# Fitting a nanobody to the helical face of a Crp/Fnr regulator

The surface our nanobody covers is built from helices and adjoining loops, with hydrophobic side chains lying among polar and positively charged ones. It belongs to a Crp/Fnr family transcriptional regulator from Cyanobacteriota, and the sequence may represent just one domain.

The target: MTVSSANVPAIAIEAIVQRIFAFRQITPLDRRLLKSAMLSANRLNEKDRCQINRVHQGIQDGLILVVE

The starting nanobody: QVQLVESGGGSVQAGGSLRLSCAASGKTNSIKAMGWFRQAPGKEREGVAALFLLLEFTYYADSVKGRFTVSLDNAKNTVYLQMNSLKPEDTALYYCAAATNYDFLKLSPSDFDYWGQGTQVTVSA

Structure prediction before any mutation:
């Protein structure tokens, strides 16, 4: 009894983070996508937690520009 | 080793406004999010609003959306809760809370590591 959605959400936290680091920018769309991905899980797995921490640290160190 | 001190509570008539403040001190570099919770007598503590500090996105309980606004003053390590259009059902003890991780989904109290002592908000009909 396997339940399959017609579509699986395509945007993983890792993919969003990879885009942020490739452009060295975090945009309002990136923030909305991260928020949505983080809220869809009961708990973040360790890989995803690490990826979000990379973004946090990048912003704190000035490597990632927060774009409005 | 983070301390949180709330202020700004008080009594107000329905339709009025209050602004709560929460000043953070200690090892504040470890804080990833700050939020507001409230507890009315005989009820469970419930999440009101949260702000992800450096990611700069906000989350609100449905019951306060459009009426409450959370904001941050980085220079003072202080988070505010602007409460407008207050209703008697907003009456509660309001707590500031801080989280050092990103597991705080859906404003669960168990995901917040540090708590203030609370400030009372009373809204008269």
């Amino acid at each position: 009894m396997t339940v399959s959605s017609a579509n699986v959400p395509a945007i993983a936290i890792e993919a969003i983070v990879q885009r942020i680091f490739a452009f060295r920018q975090i945009t309002p769309l990136d923030r909305r996508l991260l928020k949505s991905a983080m809220l869809s899980a009961n708990r973040l797995n360790e890989k995803d937690r690490c990826q979000i921490n990379r973004v946090h640290q990048g912003i704190q160190d000035g490597l990632i520009l927060v774009v409005e | 080793q983070v301390q949180l001190v709330e202020s700004g509570g008080g009594s107000v008539q329905a339709g009025g406004s209050l602004r709560l403040s929460c000043a953070a001190s200690g090892k504040t570099n470890s804080i990833k999010a700050m939020g507001w919770f409230r507890q009315a007598p005989g009820k469970e503590r419930e999440g009101v609003a949260a702000l992800f500090l450096l990611l700069e996105f906000t989350y609100y309980a449905d019951s306060v959306k459009g009426r409450f606004t959370v904001s941050l003053d980085n220079a003072k390590n202080t988070v505010y809760l602007q409460m407008n259009s207050l209703k008697p059902e907003d009456t509660a003890l309001y707590y500031c809370a801080a989280a050092t991780n990103y597991d705080f989904l859906k404003l669960s109290p168990s995901d917040f590591d540090y708590w203030g002592q609370g400030t009372q908000v009373t809204v008269s009909a």

Every structure and effect here comes from computer prediction, and none has been confirmed by experiment. Numbering runs sequentially along each chain, without an antibody scheme. Mutations are always in the binder, and we compare each variant with the current lead, initially the starting design.

## 1. F57→V/Y102→A

Predicted affinity decreases. In the lead, F57 of CDR2 rests on target R31, K35 and M38, while Y102 of CDR3 covers target I52, N53 and H56, hydrogen-bonding to the histidine. With both rings gone, the binder cannot be placed reliably, and we cannot separate the two losses.

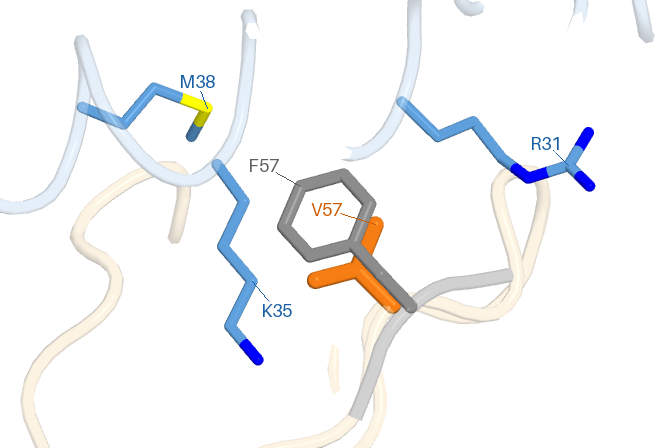
F57→V overlaid on the earlier pose near target R31, K35 and M38, with the old side chain gray, the new one orange and target residues blue. Only one of the repeated predictions is pictured each time, with dashes for its possible hydrogen bonds; the text counts only contacts that most of the models share.

## 2. K32→R/F104→G

Predicted affinity increases, giving us a new lead. In CDR1, arginine keeps lysine's contact with target H56 and adds a hydrogen bond to N53, plausibly through its broad guanidinium group. Position 104 has no steady contact either way, though glycine could help by reshaping CDR3.

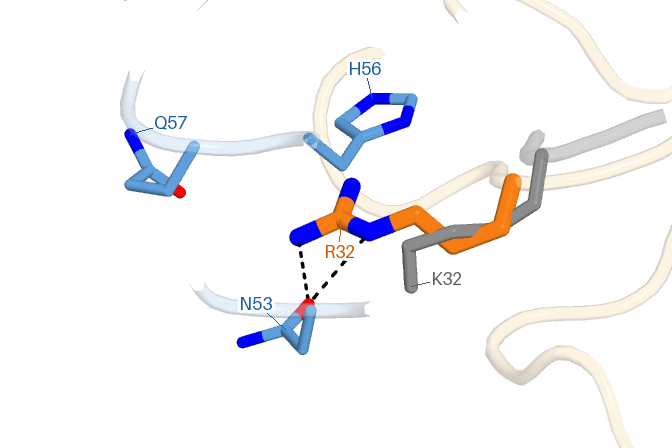
K32→R beside target N53, H56 and Q57.

## 3. F52→Y/L55→E/Y102→G

Here predicted affinity decreases, and no dependable pose emerges. Glycine removes the Y102 ring and its bond to target H56. Glutamate puts a charge where L55 grazes target I26, I52, V55 and I59, probably an unwelcoming setting. Binder F52 had no steady contact to lose.

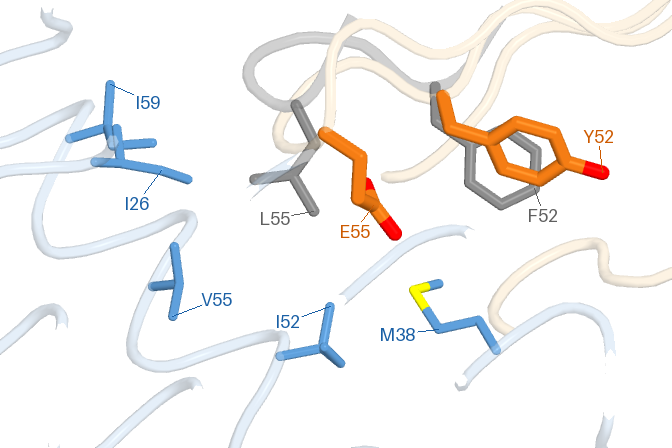
L55→E/F52→Y overlaid on the earlier pose, with target I26, M38, I52, V55 and I59.

## 4. N29→L/E56→Q/D103→L

This variant increases predicted affinity and becomes the lead. D103 gives up salt bridges to target R43 and R49, but leucine lies against R49 and makes a backbone-to-backbone hydrogen bond with L44. That pairing may be worth more than exposed charge pairs, although the lightly touching positions 29 and 56 could also contribute.

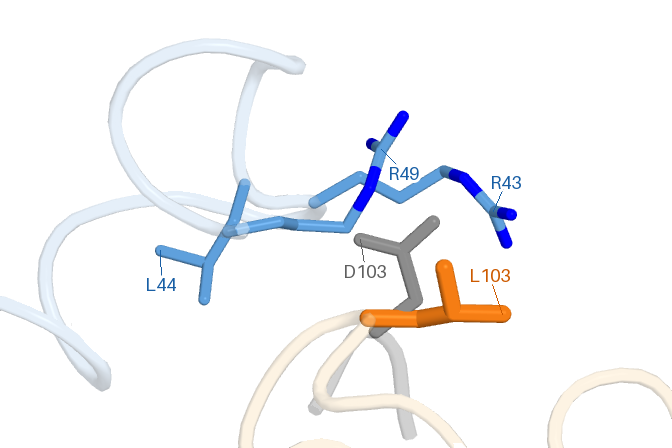
D103→L with target R43, L44 and R49.

## 5. I31→M/L103→V

The result is a decrease in predicted affinity. Valine loses both the bond to target L44 and the packing against R49, perhaps because its short, branched side chain seats the loop differently. Binder position 31 only brushes target H56, before and after.

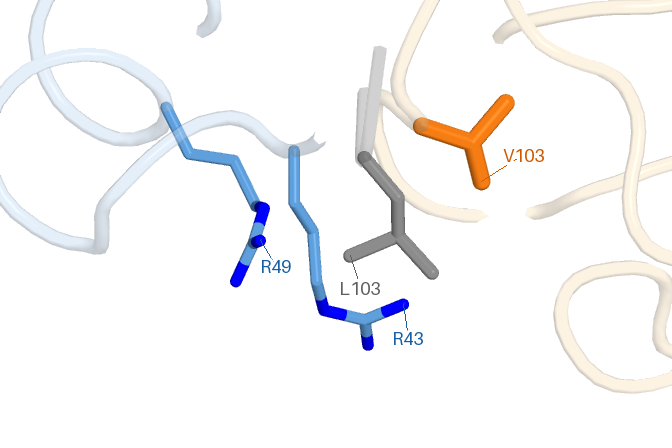
L103→V near target R43 and R49.

## 6. R32→W/Y102→S/K106→R

Predicted affinity decreases. Tryptophan still touches target N53 and H56 but loses arginine's hydrogen bonds to them, and serine abandons the tyrosine's contacts with M38, I52 and H56. A new bond from binder R106 to the target L39 backbone apparently cannot compensate.

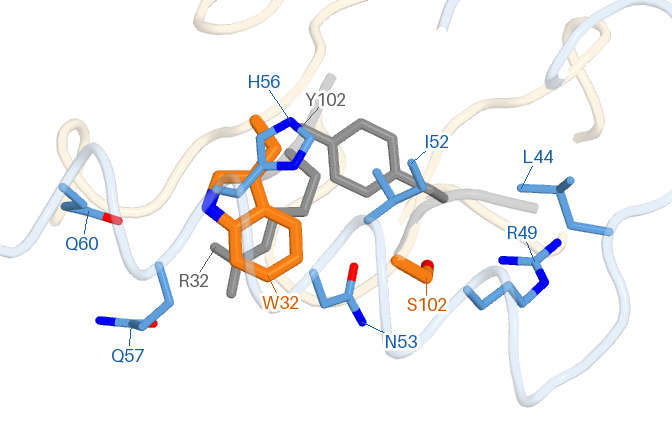
Y102→S/R32→W with target residues including I52, N53 and H56.

## 7. L54→I/N101→D

With this pair, predicted affinity increases, and both mutations carry forward. N101 only skimmed target R49; aspartate forms a salt bridge with it and a hydrogen bond to N53, the likeliest source of the gain. Isoleucine at 54 keeps target H56 and I59 but releases Q60.

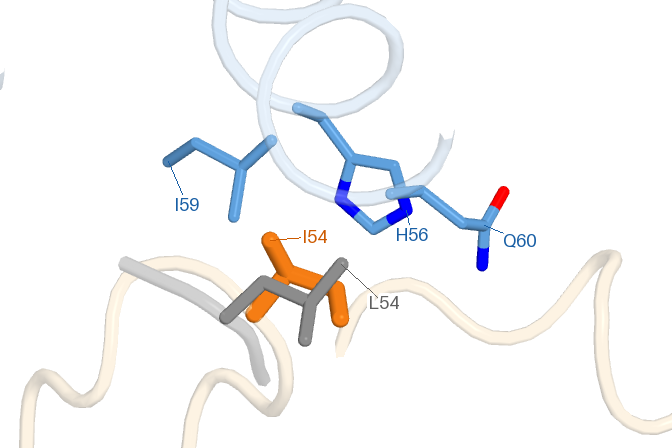
L54→I against target H56, I59 and Q60.

## 8. L29→S/I54→N

Predicted affinity decreases sharply, and the pose becomes uncertain. Binder L29 was peripheral, whereas I54 lay against target H56 and I59. A polar amide probably suits that hydrophobic contact poorly.

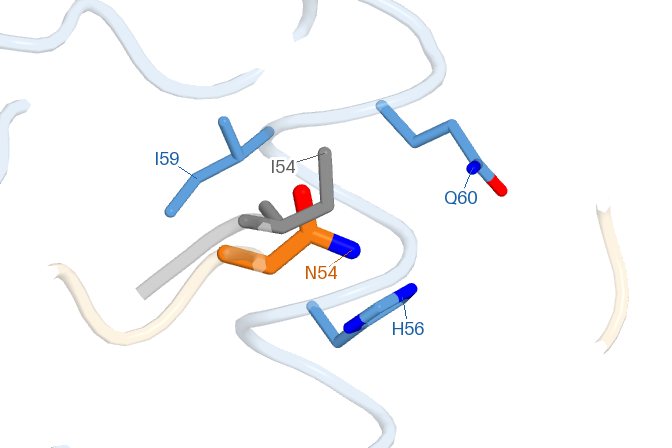
I54→N overlaid on the earlier pose, with target H56, I59 and Q60.

## 9. M34→V/T58→D/Y102→I

We see predicted affinity decrease. D58 adds a salt bridge to the existing backbone bond with target K35, but I102 retains only packing against H56, losing the hydrogen bond and the reach to I52 and N53. Binder R32 also lets go of N53. Position 34 stays off the interface.

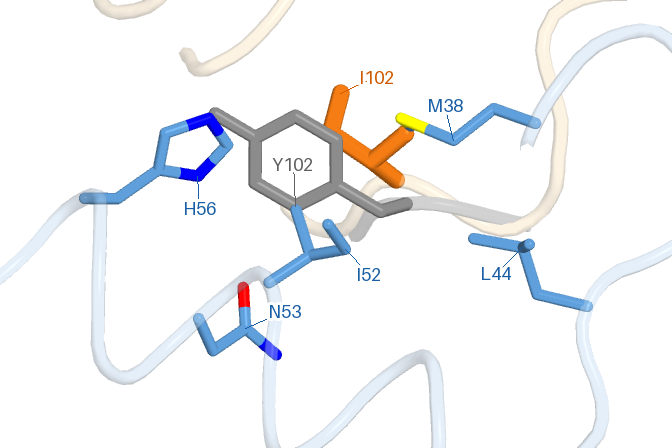
Y102→I among target M38, L44, I52, N53 and H56.

## 10. L29→Q/D101→T

Predicted affinity decreases here. Neutral threonine loses the salt bridge to target R49 and the bond to N53, while position 29 still just grazes target Q60. This supports a role for the carboxylate at 101.

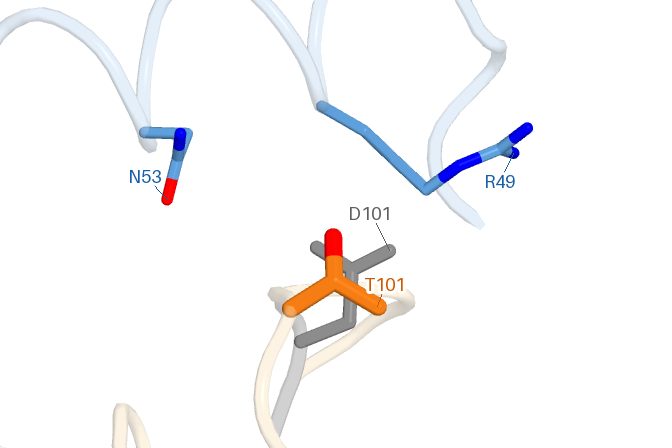
D101→T near target R49 and N53.

## 11. T58→Y/Y102→S/L105→I

The decrease in predicted affinity is large. Serine hydrogen-bonds to target N53 but leaves H56, and I105 loses leucine's contact with K35. Y58 preserves the backbone bond to K35. The missing ring at 102 is a reasonable suspect, though it is not tested alone.

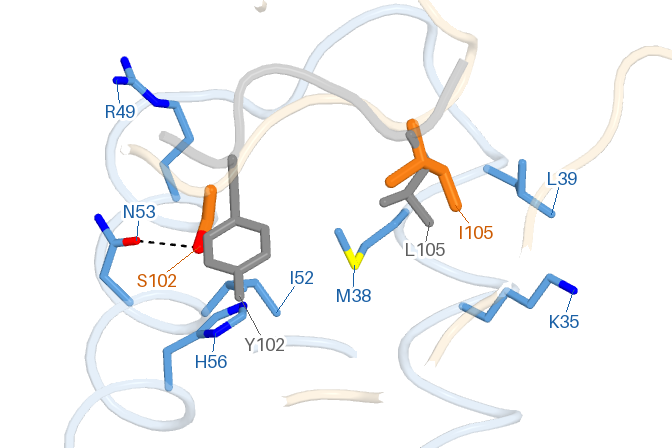
Y102→S/L105→I with target residues including K35, M38, L39, N53 and H56.

## 12. L29→A/I31→F/D101→F

Predicted affinity decreases steeply. F101 lies against target R49 and N53 but cannot supply aspartate's polar bonds, and binder R32 loses its bond to H56. Positions 29 and 31 remain marginal. Filling the space at 101 seems a poor substitute for matching the charge.

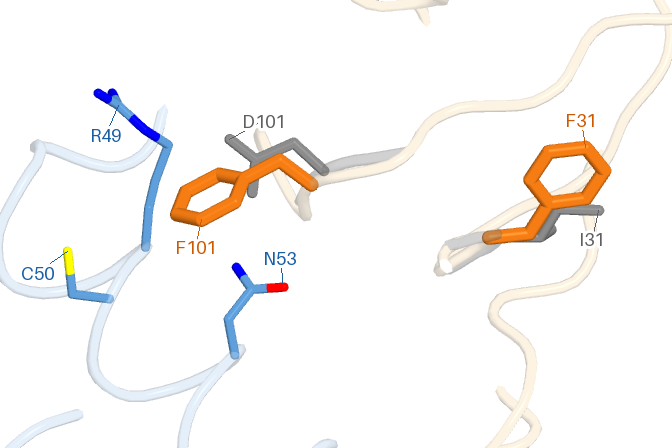
D101→F/I31→F with target R49, C50 and N53.

## 13. L55→F/T58→D/L105→G

Predicted affinity increases, and this is our new lead. Where leucine made glancing contacts, F55 settles among target I26, L34, M38, I52, V55 and I59, with a backbone hydrogen bond to R31. The larger ring appears to fill a hydrophobic pocket.

D58 again forms a salt bridge with target K35. G105 surrenders most of leucine's packing, while binder F52 now reaches target M38. The pocket is an attractive explanation, but the three mutations share the credit.

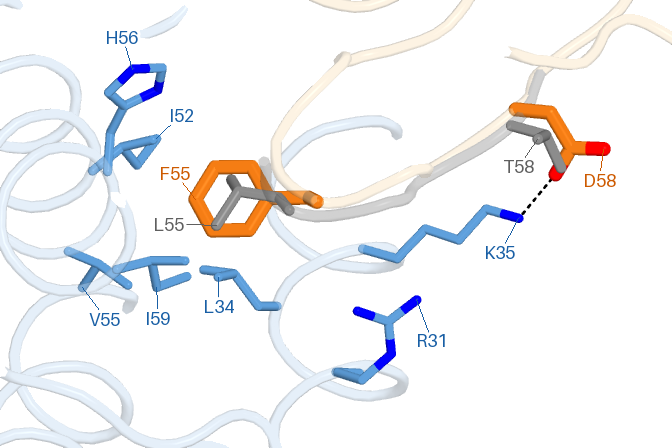
L55→F/T58→D with target R31, L34, K35, I52, V55, H56 and I59.

## 14. F52→V/Q56→G/K106→V

These bring a large decrease in predicted affinity. V52 loses target M38 and L39, and faint contacts at 56 and 106 vanish. Binder F55 also loses its bond to R31, and Y102 parts from M38 and I52, suggesting a wider disturbance.

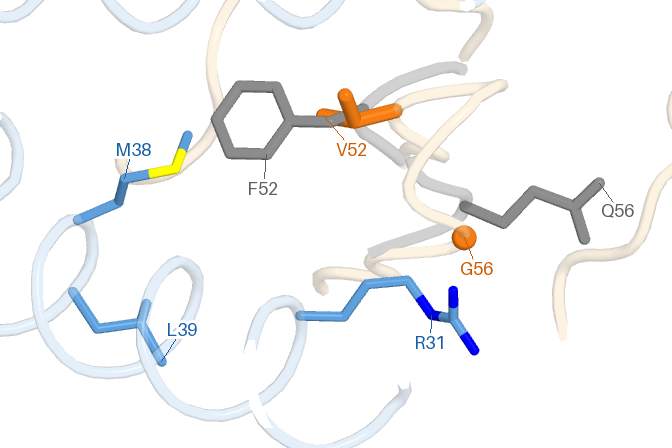
F52→V/Q56→G near target R31, M38 and L39.

## 15. F52→L/D101→E

Predicted affinity decreases greatly. L52 hardly reaches target M38. Glutamate keeps the R49 salt bridge but misses N53, and binder L103 loses its bond to L44. The extra methylene may displace CDR3, so charge alone seems insufficient.

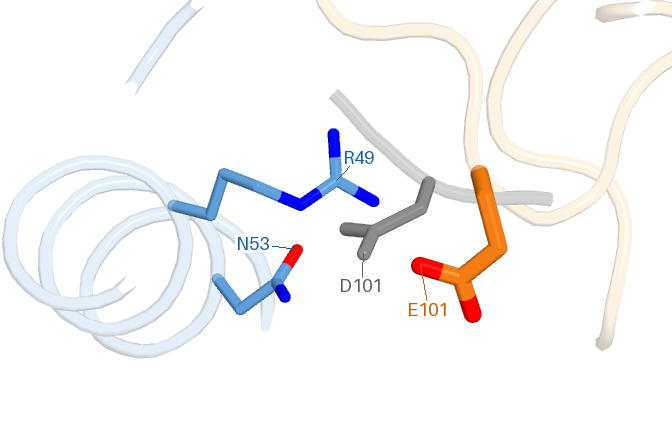
D101→E beside target R49 and N53.

## 16. F52→L/Y102→F

Predicted affinity decreases. Phenylalanine preserves the tyrosine's packing but has no hydroxyl to bond with target H56. L52 holds target M38 and loses L39, and binder L103 slips off R49. The hydroxyl may matter, but the accompanying mutation leaves that open.

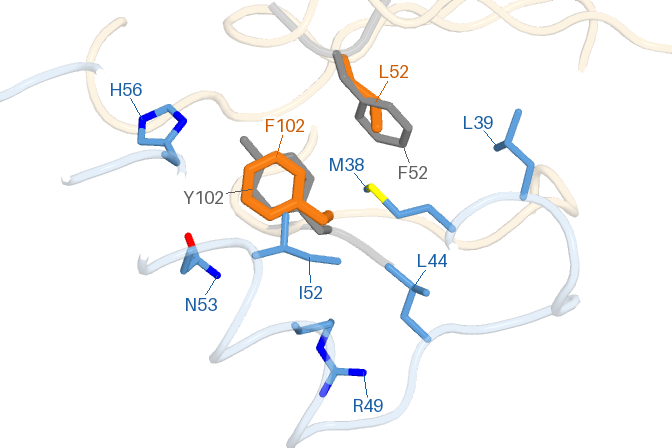
Y102→F/F52→L with target residues including M38, L39, I52, N53 and H56.

## 17. F52→V/L53→P/K106→V

Predicted affinity is essentially unchanged, so we keep the current lead. V52 again loses target M38 and L39, P53 makes no steady contact, and V106 only brushes L39.

Variant 14 shares both valines, so they need not be costly in themselves. Perhaps glycine at 56 hurt there, or proline compensates here; the contacts do not settle it.

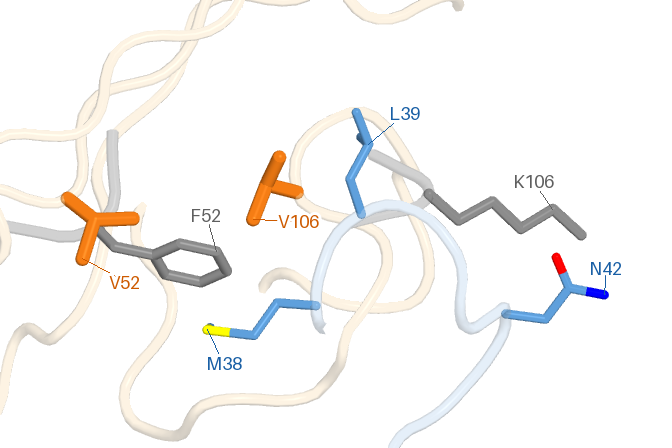
F52→V/K106→V near target M38, L39 and N42.

## 18. Y59→W/L103→W/G104→P

This combination decreases predicted affinity. W59 loses contact with target L39, and W103 loses both the L44 backbone bond and the R49 packing, although P104 gains R43. Bulk beside a rigid proline may keep the loop from pairing with the target backbone.

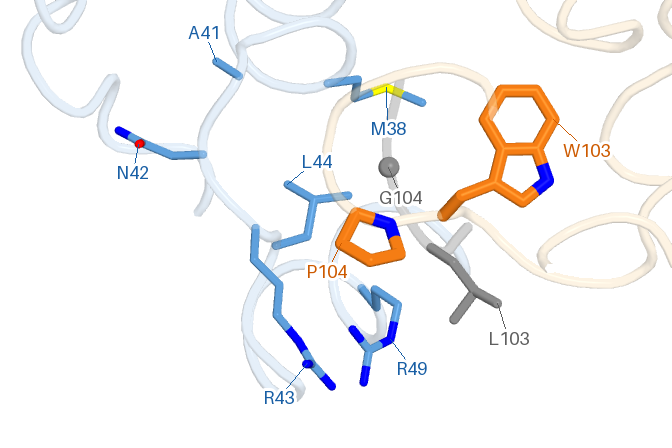
G104→P/L103→W with target M38, A41, N42, R43, L44 and R49.

## 19. R32→I/F52→I

Predicted affinity decreases by a wide margin. I32 touches target H56 but cannot make arginine's hydrogen bonds, and I52 of the binder scarcely meets target M38. Binder D101 also loses its bond to N53, suggesting that these polar contacts support one another.

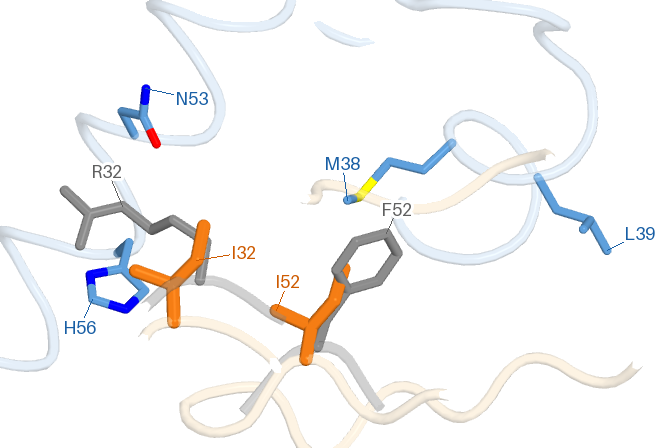
R32→I/F52→I with target M38, L39, N53 and H56.

## What this target asks of a binder

The best design is variant 13, with a confidently modelled interface and far higher predicted affinity than the start. It carries N29→L/K32→R/L54→I/L55→F/E56→Q/T58→D/N101→D/D103→L/F104→G/L105→G.

Its sequence: QVQLVESGGGSVQAGGSLRLSCAASGKTLSIRAMGWFRQAPGKEREGVAALFLIFQFDYYADSVKGRFTVSLDNAKNTVYLQMNSLKPEDTALYYCAAATDYLGGKLSPSDFDYWGQGTQVTVSA

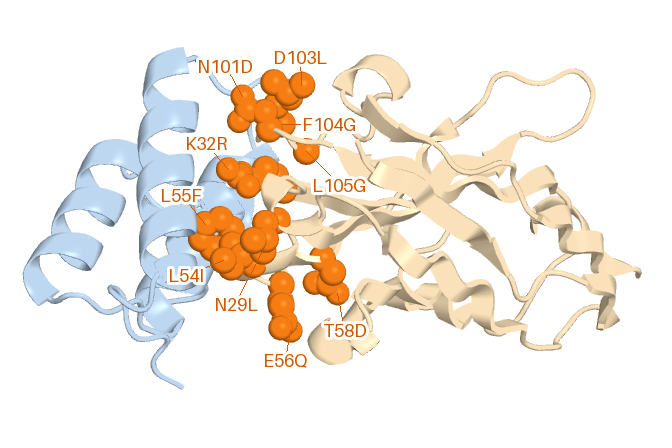
The final complex, with the target pale blue, the binder pale orange and side chains that differ from the start as orange spheres.

The predictions favor a hydrophobic CDR2: F55 in the pocket around target L34, M38, I52 and V55, F57 alongside, and leucine or isoleucine at 54 against target H56 and I59. Binder F52 and Y59 extend the contact to target L39, although F52 can be replaced in at least one setting.

Around that core, they favor well-placed polar groups: R32 and Y102 bonding to target H56, and R32 and D101 to N53. Binder D58, D101 and D111 meet target K35, R49 and R43 respectively. At 103 they favor leucine, which allows backbone pairing with target L44, over valine, tryptophan or even a salt-bridging aspartate.

They argue against polar side chains at 54 or 55, losing the tyrosine at 102, hydrophobic replacements at 32, and lengthening or neutralizing D101. Because the mutations come in groups, each preference remains an inference.